The site examined on this endonuclease from Eubacteriales posed a mixed chemical problem. Across its helices and strands, aliphatic and aromatic side chains lay interspersed with acidic and basic ones, so a binder had to cover nonpolar surface while accommodating the charges beside it. A nanobody (VHH) directed at this site was varied one mutation at a time. Nothing was measured: the structures were predicted, and each effect on binding was judged from a model's assessment of the interface.

Target sequence: MKYNHNKNLVSNAKELRKNMTKEERHLWYDYLRYKDIRFVRQKIIGNYIVDFYCAKASLVIELDGSQHYEDKGIEYDTQRTKYLEQCGLTVVRIPNNEINSNFNGVCDYLDNLILKSLSQLR

Starting nanobody sequence: EVQLVESGGGLVQAGGSLRLSCAASGFTVRAHFMGWYRQAPGKQRVVVASITPLGSTNYPDSVKGRFTISRDNAKNTVYLQMNSLKPEDTAVYYCAKLLGASGEPLHWGQGTQVTVSS

Predicted starting complex, target first:
Amino acid sequence: MKYNHNKNLVSNAKELRKNMTKEERHLWYDYLRYKDIRFVRQKIIGNYIVDFYCAKASLVIELDGSQHYEDKGIEYDTQRTKYLEQCGLTVVRIPNNEINSNFNGVCDYLDNLILKSLSQLR
Amino acid sequence: EVQLVESGGGLVQAGGSLRLSCAASGFTVRAHFMGWYRQAPGKQRVVVASITPLGSTNYPDSVKGRFTISRDNAKNTVYLQMNSLKPEDTAVYYCAKLLGASGEPLHWGQGTQVTVSS
Repeated sequence: MKYNHNKNLVSNAKELRKNMTKEERHLWYDYLRYKDIRFVRQKIIGNYIVDFYCAKASLVIELDGSQHYEDKGIEYDTQRTKYLEQCGLTVVRIPNNEINSNFNGVCDYLDNLILKSLSQLR
Repeated sequence: EVQLVESGGGLVQAGGSLRLSCAASGFTVRAHFMGWYRQAPGKQRVVVASITPLGSTNYPDSVKGRFTISRDNAKNTVYLQMNSLKPEDTAVYYCAKLLGASGEPLHWGQGTQVTVSS
């Protein structure tokens, strides 16, 4: 297994999937679930829950401004991001206002990013 | 391994221009918040430009209208175009990969010296 996950987080992940933010619902239902490549929501990786994850592209997509997580400060976010990157993941953070005001631009950006990630896999 | 290598610094007369480059390896510049910081002698590092994954840019008032951050995703490189340079712009300039919208730096380059003579 490439990385462990904290099983104590299973109930937290289930609750987050039930209570997605408006922006998370928009990205999931209007874009991510239609991709040929599989994304999963609220994936547990180590001691962390990530918004959206694609194993094949080694990609984590995070929506900045999510109301799901407690604000644990910059030190926590730094350690979390470094851990995810050490697992070989690219962590993309997209501000909620881009989802709300520039959704087509977000989709175009993500299409290009996913394509580049897959082309680097041999 | 993340590496950031700045270049393009040097000595320039007031009113002049310079273009700094930051060659990145170990990650995709397009996927991340990136920034330029500077540190004058005896001062703290301060941000002078940032760019989001989608390409939006931000600048403090002290350089707004004179400095422009950009990137070339094919070359995995970030640039800082500095115009109308002033002696107070003299500093070591650093490229940084940022955590996110907070602007917290995750990785720094070595820096490149910019000296603006009067």

Residues were numbered sequentially along each chain, without an antibody numbering scheme. Each variant was built from and compared with the reference, meaning the best design up to that point, initially the starting nanobody.

## Variant 1: Phe33Lys

Phe33, in the binder's first complementarity-determining region (CDR1), lay against target Arg93 and Pro95 and was replaced with lysine. The variant was predicted to bind far more weakly and was set aside. No reliable bound structure emerged, so the lysine's contacts could not be assigned. The mutation removed a flat ring and introduced a positive charge near target Arg93, and either change could have been responsible.

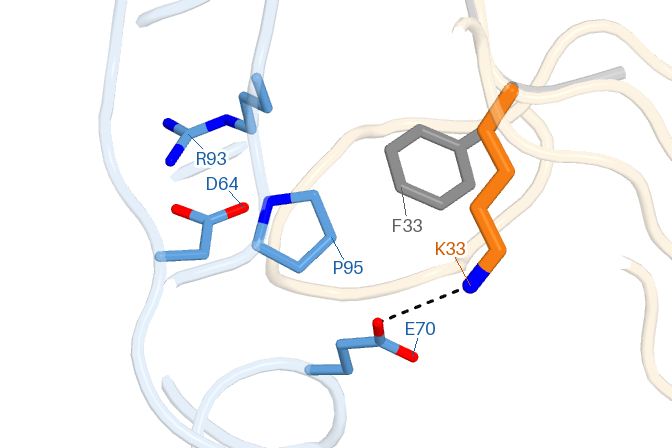
Phe33Lys is shown with the old side chain in gray, the new one in orange, and target Asp64, Glu70, Arg93 and Pro95 in blue. Each close-up shows one of several predicted models, with close polar atoms joined by dashes; the description keeps to bonds found in a majority of the models.

## Variant 2: Pro53Trp

In CDR2, binder Pro53 rested on target Tyr109. Exchanging it for tryptophan gave a nanobody predicted to bind much more weakly, and proline was retained. The model could not place this variant on the target with any certainty. A plausible explanation was that the large indole did not fit a space occupied by the compact proline ring.

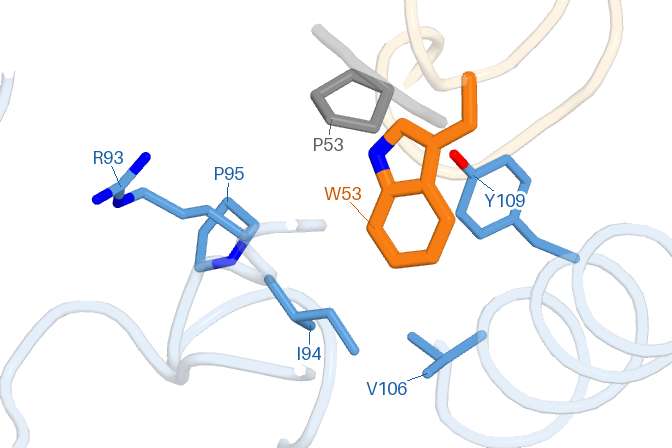
Pro53Trp is shown with target Arg93, Ile94, Pro95, Val106 and Tyr109.

## Variant 3: Leu99Ile

Binder Leu99, a CDR3 residue touching Asp77 and Thr81 on a target helix, was changed to its isomer isoleucine. The resulting variant was predicted to bind far more weakly, leaving the reference unchanged. Its position on the target was uncertain. Isoleucine has similar size and hydrophobicity but branches closer to the backbone, which suggested that side-chain shape, or its effect on the loop's conformation, mattered here.

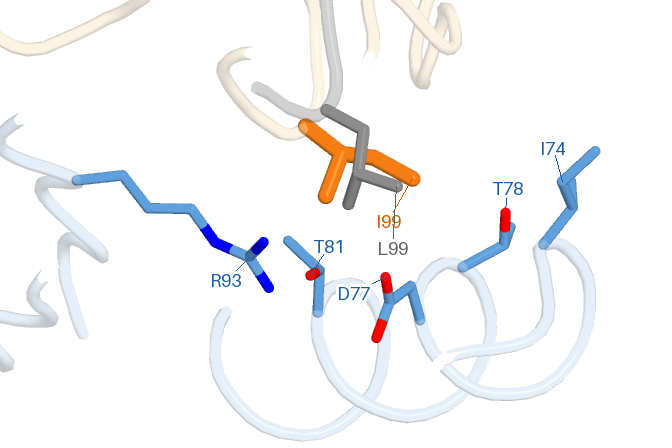
Leu99Ile appears alongside target Ile74, Asp77, Thr78, Thr81 and Arg93.

## Variant 4: Pro53Arg

Arginine was introduced in place of binder Pro53, the CDR2 neighbor of target Tyr109. This variant was predicted to bind much more weakly than the reference and was dropped. There was no dependable complex from which to read new contacts. As with tryptophan, excess size was a likely cause, perhaps compounded by a positive charge in the vicinity of target Arg93.

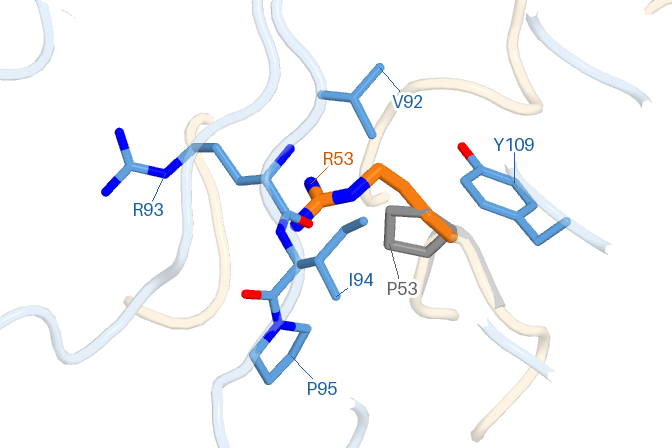
Pro53Arg is superimposed on the earlier design's pose, with target Val92, Arg93, Ile94, Pro95 and Tyr109.

## Variant 5: Phe33His

Binder Phe33, whose ring covered target Arg93 and Pro95, was mutated to histidine. The variant was predicted to bind more tightly and became the reference.

His33 kept the contact with target Pro95 and formed a hydrogen bond to the backbone of target Arg93. Elsewhere, binder Leu99 gained a backbone hydrogen bond to Arg93, while binder Thr28 lost contact with target Lys116. The imidazole probably suited this strand because it offered both a flat face for packing and a nitrogen for hydrogen bonding. Phenylalanine had supplied only the ring, and lysine a polar group without one.

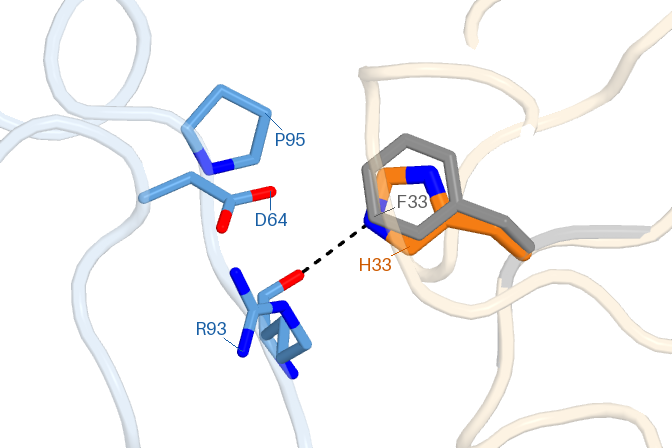
Phe33His is shown beside target Asp64, Arg93 and Pro95.

## Variant 6: Pro53Phe

With His33 now in place, binder Pro53, still lying against target Tyr109, was replaced with phenylalanine. The nanobody was predicted to bind far more weakly, so the mutation was not kept. Its binding geometry remained unresolved. Although aromatic rings can stack favorably, the result pointed to a lack of room beside Tyr109, in line with the tryptophan and arginine variants.

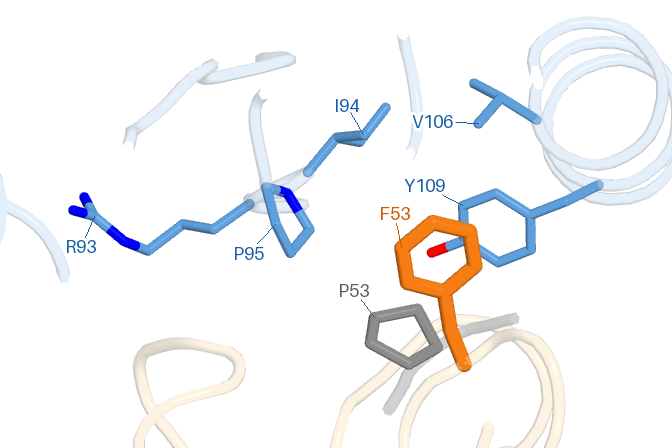
Pro53Phe is drawn with target Arg93, Ile94, Pro95, Val106 and Tyr109.

## Variant 7: Arg30Glu

This mutation reversed the charge of binder Arg30 in CDR1. In the reference, the arginine touched target Leu113 and made a backbone hydrogen bond to target Tyr109. With glutamate, the nanobody was predicted to bind more tightly, and Glu30 joined His33 in the reference.

The backbone hydrogen bond persisted, and the side chain exchanged the Leu113 contact for a salt bridge with target Lys116. Binder Thr28 also regained its contact with that lysine. Charge complementarity was the likely reason for the gain, since a positive residue near Lys116 had given way to a negative one.

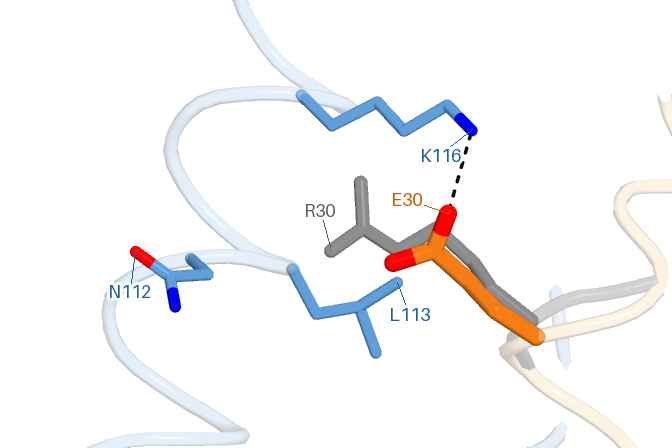
Arg30Glu is shown with target Asn112, Leu113 and Lys116.

## Variant 8: Leu54His

Binder Leu54 in CDR2, nestled among target Glu98, Val106 and Tyr109, was changed to histidine. Predicted to bind much more weakly, this variant was not carried forward. The model gave no trustworthy arrangement of the two proteins. The valine, the tyrosine ring and the methylene groups of the glutamate offered a largely nonpolar surface, which a polar imidazole probably matched less well than leucine did.

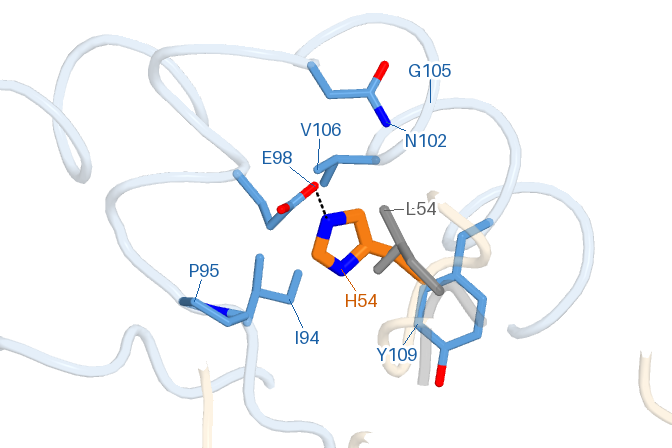
Leu54His appears among target residues including Glu98, Asn102, Val106 and Tyr109.

## Variant 9: Pro53Gly

Mutation of binder Pro53 to glycine removed the ring that met target Tyr109. The variant was predicted to bind about as tightly as the reference, which therefore kept its proline.

Gly53 only grazed Tyr109. Binder Glu30 gained a hydrogen bond to target Asn112, and binder Leu54 reached target Ile94. Meanwhile, binder Thr28 parted from target Lys116, and binder His33 lost its hydrogen bond to the target backbone. These changes may have offset one another. Set against the three bulky substitutions, the result suggested that small size mattered more at position 53 than the proline's own packing.

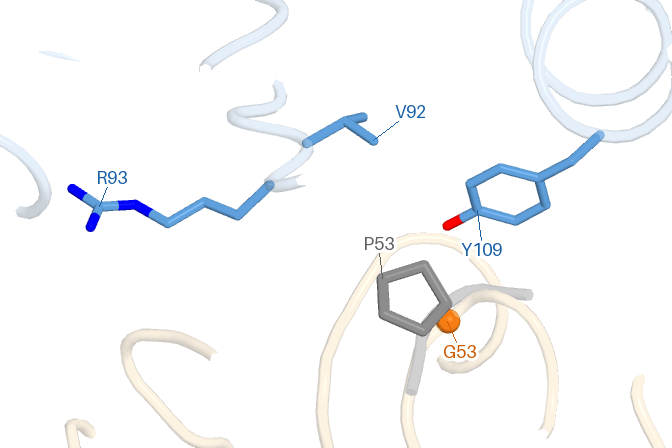
Pro53Gly is shown with target Val92, Arg93 and Tyr109.

## Variant 10: Leu54Tyr

Tyrosine replaced binder Leu54, which contacted target Glu98, Val106 and Tyr109. The variant was predicted to bind far more weakly, and leucine stayed.

Tyr54 met the same target residues, but the interface shifted around it. The backbone hydrogen bond to target Tyr109 passed from binder Glu30 to binder Ala31. On the binder, Glu30 gained a hydrogen bond to target Asn112 and Leu106 a contact with target Thr81, whereas Thr28 left target Lys116 and His33 lost its bond to target Arg93. These exchanges did not clearly explain so large a loss, as several had also occurred with Pro53Gly. The longer, rigid side chain may simply have fitted the patch less well.

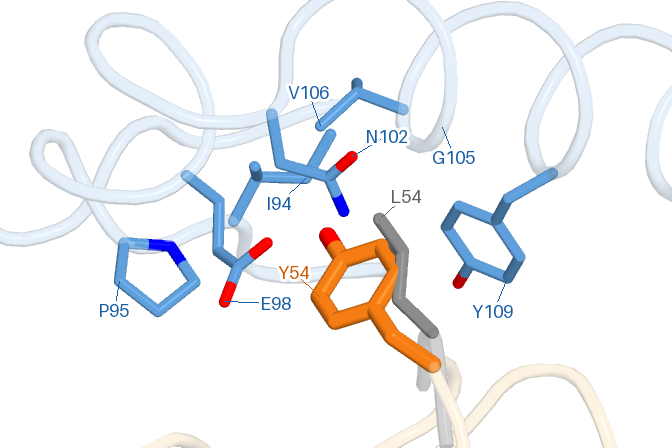
Leu54Tyr is drawn with target residues including Ile94, Glu98, Val106 and Tyr109.

## Variant 11: His32Leu

Binder His32 in CDR1 made only glancing contact with target Glu85, Thr90 and Val91. When it was mutated to leucine, the nanobody was predicted to bind much more weakly, and the reference stood.

Leu32 lay against target Arg93, and binder Glu30, Ala31 and Leu99 gained contacts with target Leu113, Val92 and Ile74, respectively. However, the hydrogen bonds from binder His33 to the target backbone and from binder Ser56 to target Glu98 disappeared, as did the contact of Leu99 with target Thr81. His32 may have helped to hold the loops in register, a role that its sparse direct contacts would not reveal.

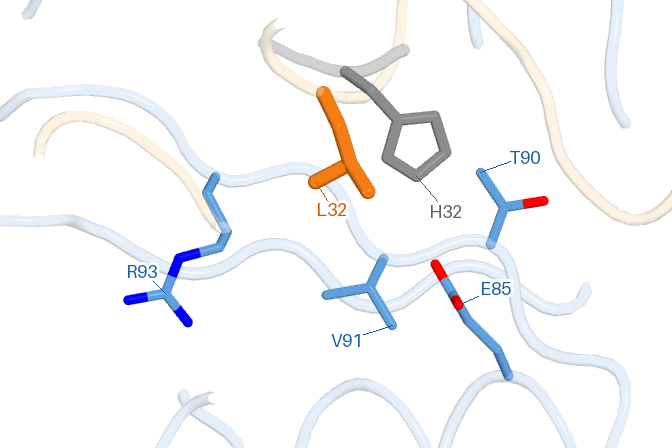
His32Leu is shown beside target Glu85, Thr90, Val91 and Arg93.

## Variant 12: Leu99Trp

In the reference, binder Leu99 sat against target Asp77, Thr81 and Arg93 and made a backbone hydrogen bond to that arginine. It was replaced with tryptophan. The variant was predicted to bind far more weakly and was discarded. No well-defined complex was obtained. The indole was probably too large for the space between the target's helix and strand, consistent with the sensitivity to shape seen with isoleucine.

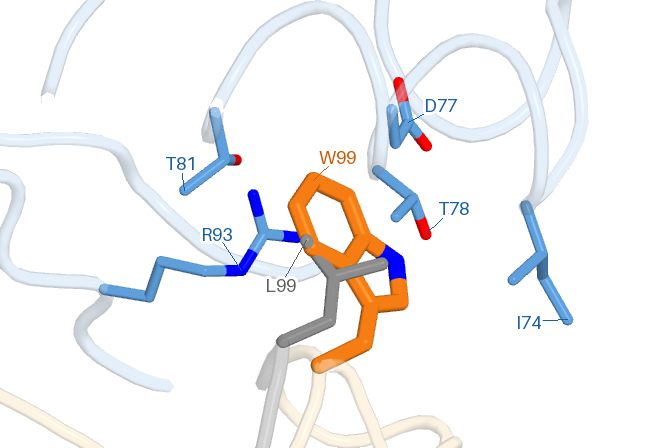
Leu99Trp appears with target Ile74, Asp77, Thr78, Thr81 and Arg93.

## Variant 13: His32Trp

Tryptophan was substituted for binder His32, which lightly brushed target Glu85, Thr90 and Val91. This nanobody was predicted to bind much more weakly, so histidine was kept. Its placement was too uncertain for contacts to be described. Together with His32Leu, the result suggested that the position depended on histidine's particular size and polarity, which neither an aliphatic chain nor a larger ring reproduced.

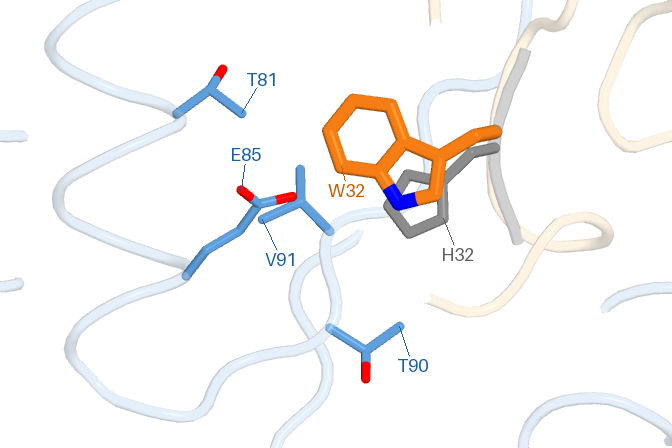
His32Trp is shown with target Thr81, Glu85, Thr90 and Val91.

## Variant 14: Ala101Leu

Binder Ala101 in CDR3, which engaged target Asp64 through a backbone hydrogen bond, was enlarged to leucine. The variant was predicted to bind more tightly and took over as the reference, carrying Glu30 and His33 with it.

Leu101 preserved the hydrogen bond and added packing against target Asp64 and Pro95. Binder Thr52 also came into contact with Pro95. The longer side chain probably covered surface that alanine's methyl group could not reach, without disturbing the backbone interaction.

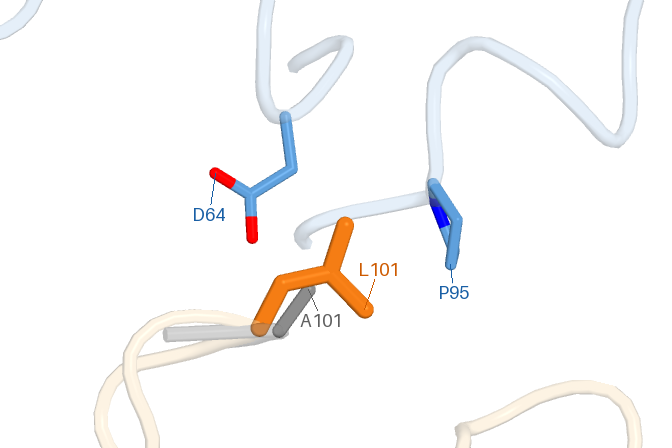
Ala101Leu is drawn beside target Asp64 and Pro95.

## Variant 15: Leu99Lys

Lysine was placed at binder position 99, where leucine adjoined target Asp77, Thr81 and Arg93 and hydrogen-bonded to Arg93 through the backbone. Relative to the new reference, the variant was predicted to bind far more weakly, and it was rejected. The model did not settle on a credible binding mode. Lysine could in principle have paired with Asp77, but it also brought positive charge toward Arg93 and lacked leucine's branched, nonpolar tip, which likely counted for more.

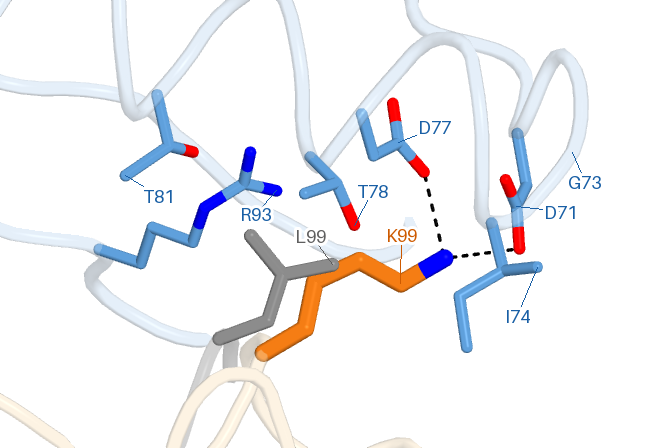
Leu99Lys is shown among target residues including Ile74, Asp77, Thr81 and Arg93.

## Variant 16: Thr52Asp

Binder Thr52 in CDR2, now touching target Pro95, was changed to aspartate. The mutation gave a variant predicted to bind much more weakly and was not adopted. Asp52 scarcely reached Pro95, binder Ser56 lost its hydrogen bond to target Glu98, and binder Thr28 no longer met target Lys116. A carboxylate was probably a poor partner for the nonpolar proline ring, and repulsion from Glu98 may have added to the cost.

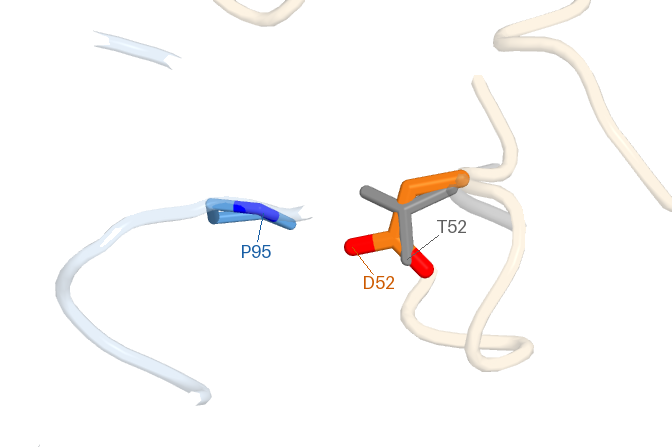
Thr52Asp is shown next to target Pro95.

## Variant 17: Leu54Asp

Aspartate replaced binder Leu54 at its contact with target Glu98, Val106 and Tyr109. The nanobody was predicted to bind far more weakly, and the reference was again retained. No bound orientation could be assigned reliably. The shorter, charged side chain presumably gave up nonpolar packing while approaching the like charge of Glu98. As with histidine and tyrosine, the outcome was consistent with a preference for a moderately sized aliphatic residue.

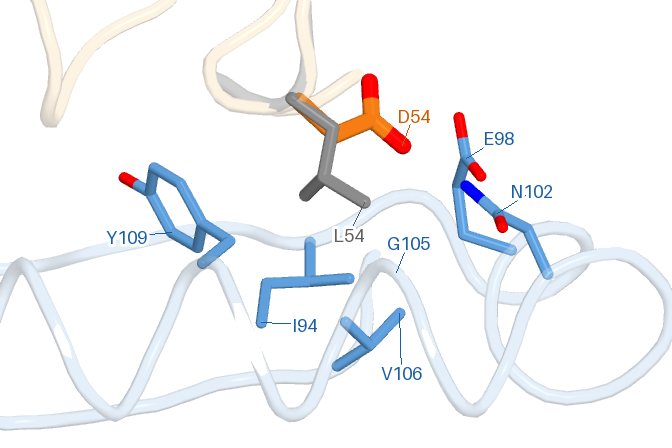
Leu54Asp is superimposed on the earlier design's pose, with target residues including Glu98, Val106 and Tyr109.

## Final design and preferences of the site

The best design was variant 14, which combined Arg30Glu, Phe33His and Ala101Leu. It was predicted to bind far more tightly than the starting nanobody, and its interface was modelled with confidence.

Final nanobody sequence: EVQLVESGGGLVQAGGSLRLSCAASGFTVEAHHMGWYRQAPGKQRVVVASITPLGSTNYPDSVKGRFTISRDNAKNTVYLQMNSLKPEDTAVYYCAKLLGLSGEPLHWGQGTQVTVSS

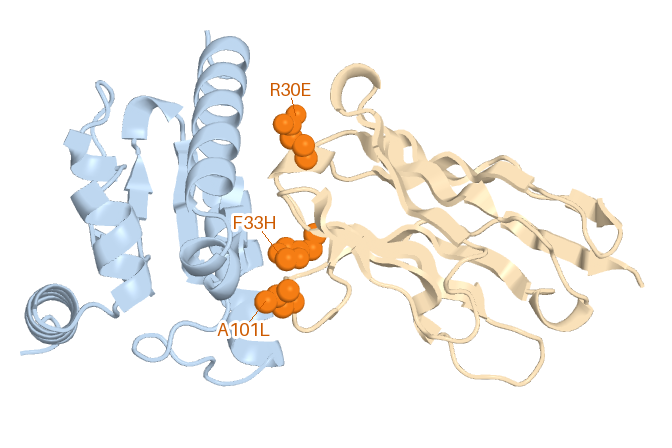
The whole final complex is shown with the target in pale blue, the binder in pale orange, and the side chains that differ from the start as orange spheres.

The predictions favored a binder that combined hydrogen bonding with close packing around target Arg93 and Pro95. This meant a ring able to hydrogen-bond at binder position 33, leucine at 99 between Arg93 and the helix bearing target Asp77 and Thr81, and a nonpolar side chain at 101 long enough to reach Pro95. Around target Tyr109, they favored an acidic residue at binder position 30 to pair with target Lys116, a small residue such as proline or glycine at 53, and leucine at 54. Binder His32 and Thr52 were best preserved despite their modest contacts. The modelled interface also included a salt bridge from binder Lys97 to target Glu85, a hydrogen bond from binder Ser56 to target Glu98, and CDR3 packing against target Ile74 and Thr78, although these were not tested by mutation.

The predictions disfavored bulk at binder position 53, lysine at 33 or 99, aspartate at 52 or 54, and polar rings at 54. They also argued against treating hydrophobic residues as interchangeable, since neither isoleucine nor tryptophan could stand in for Leu99. Added size or a change of charge was favored only where the target appeared to offer free surface or a complementary partner.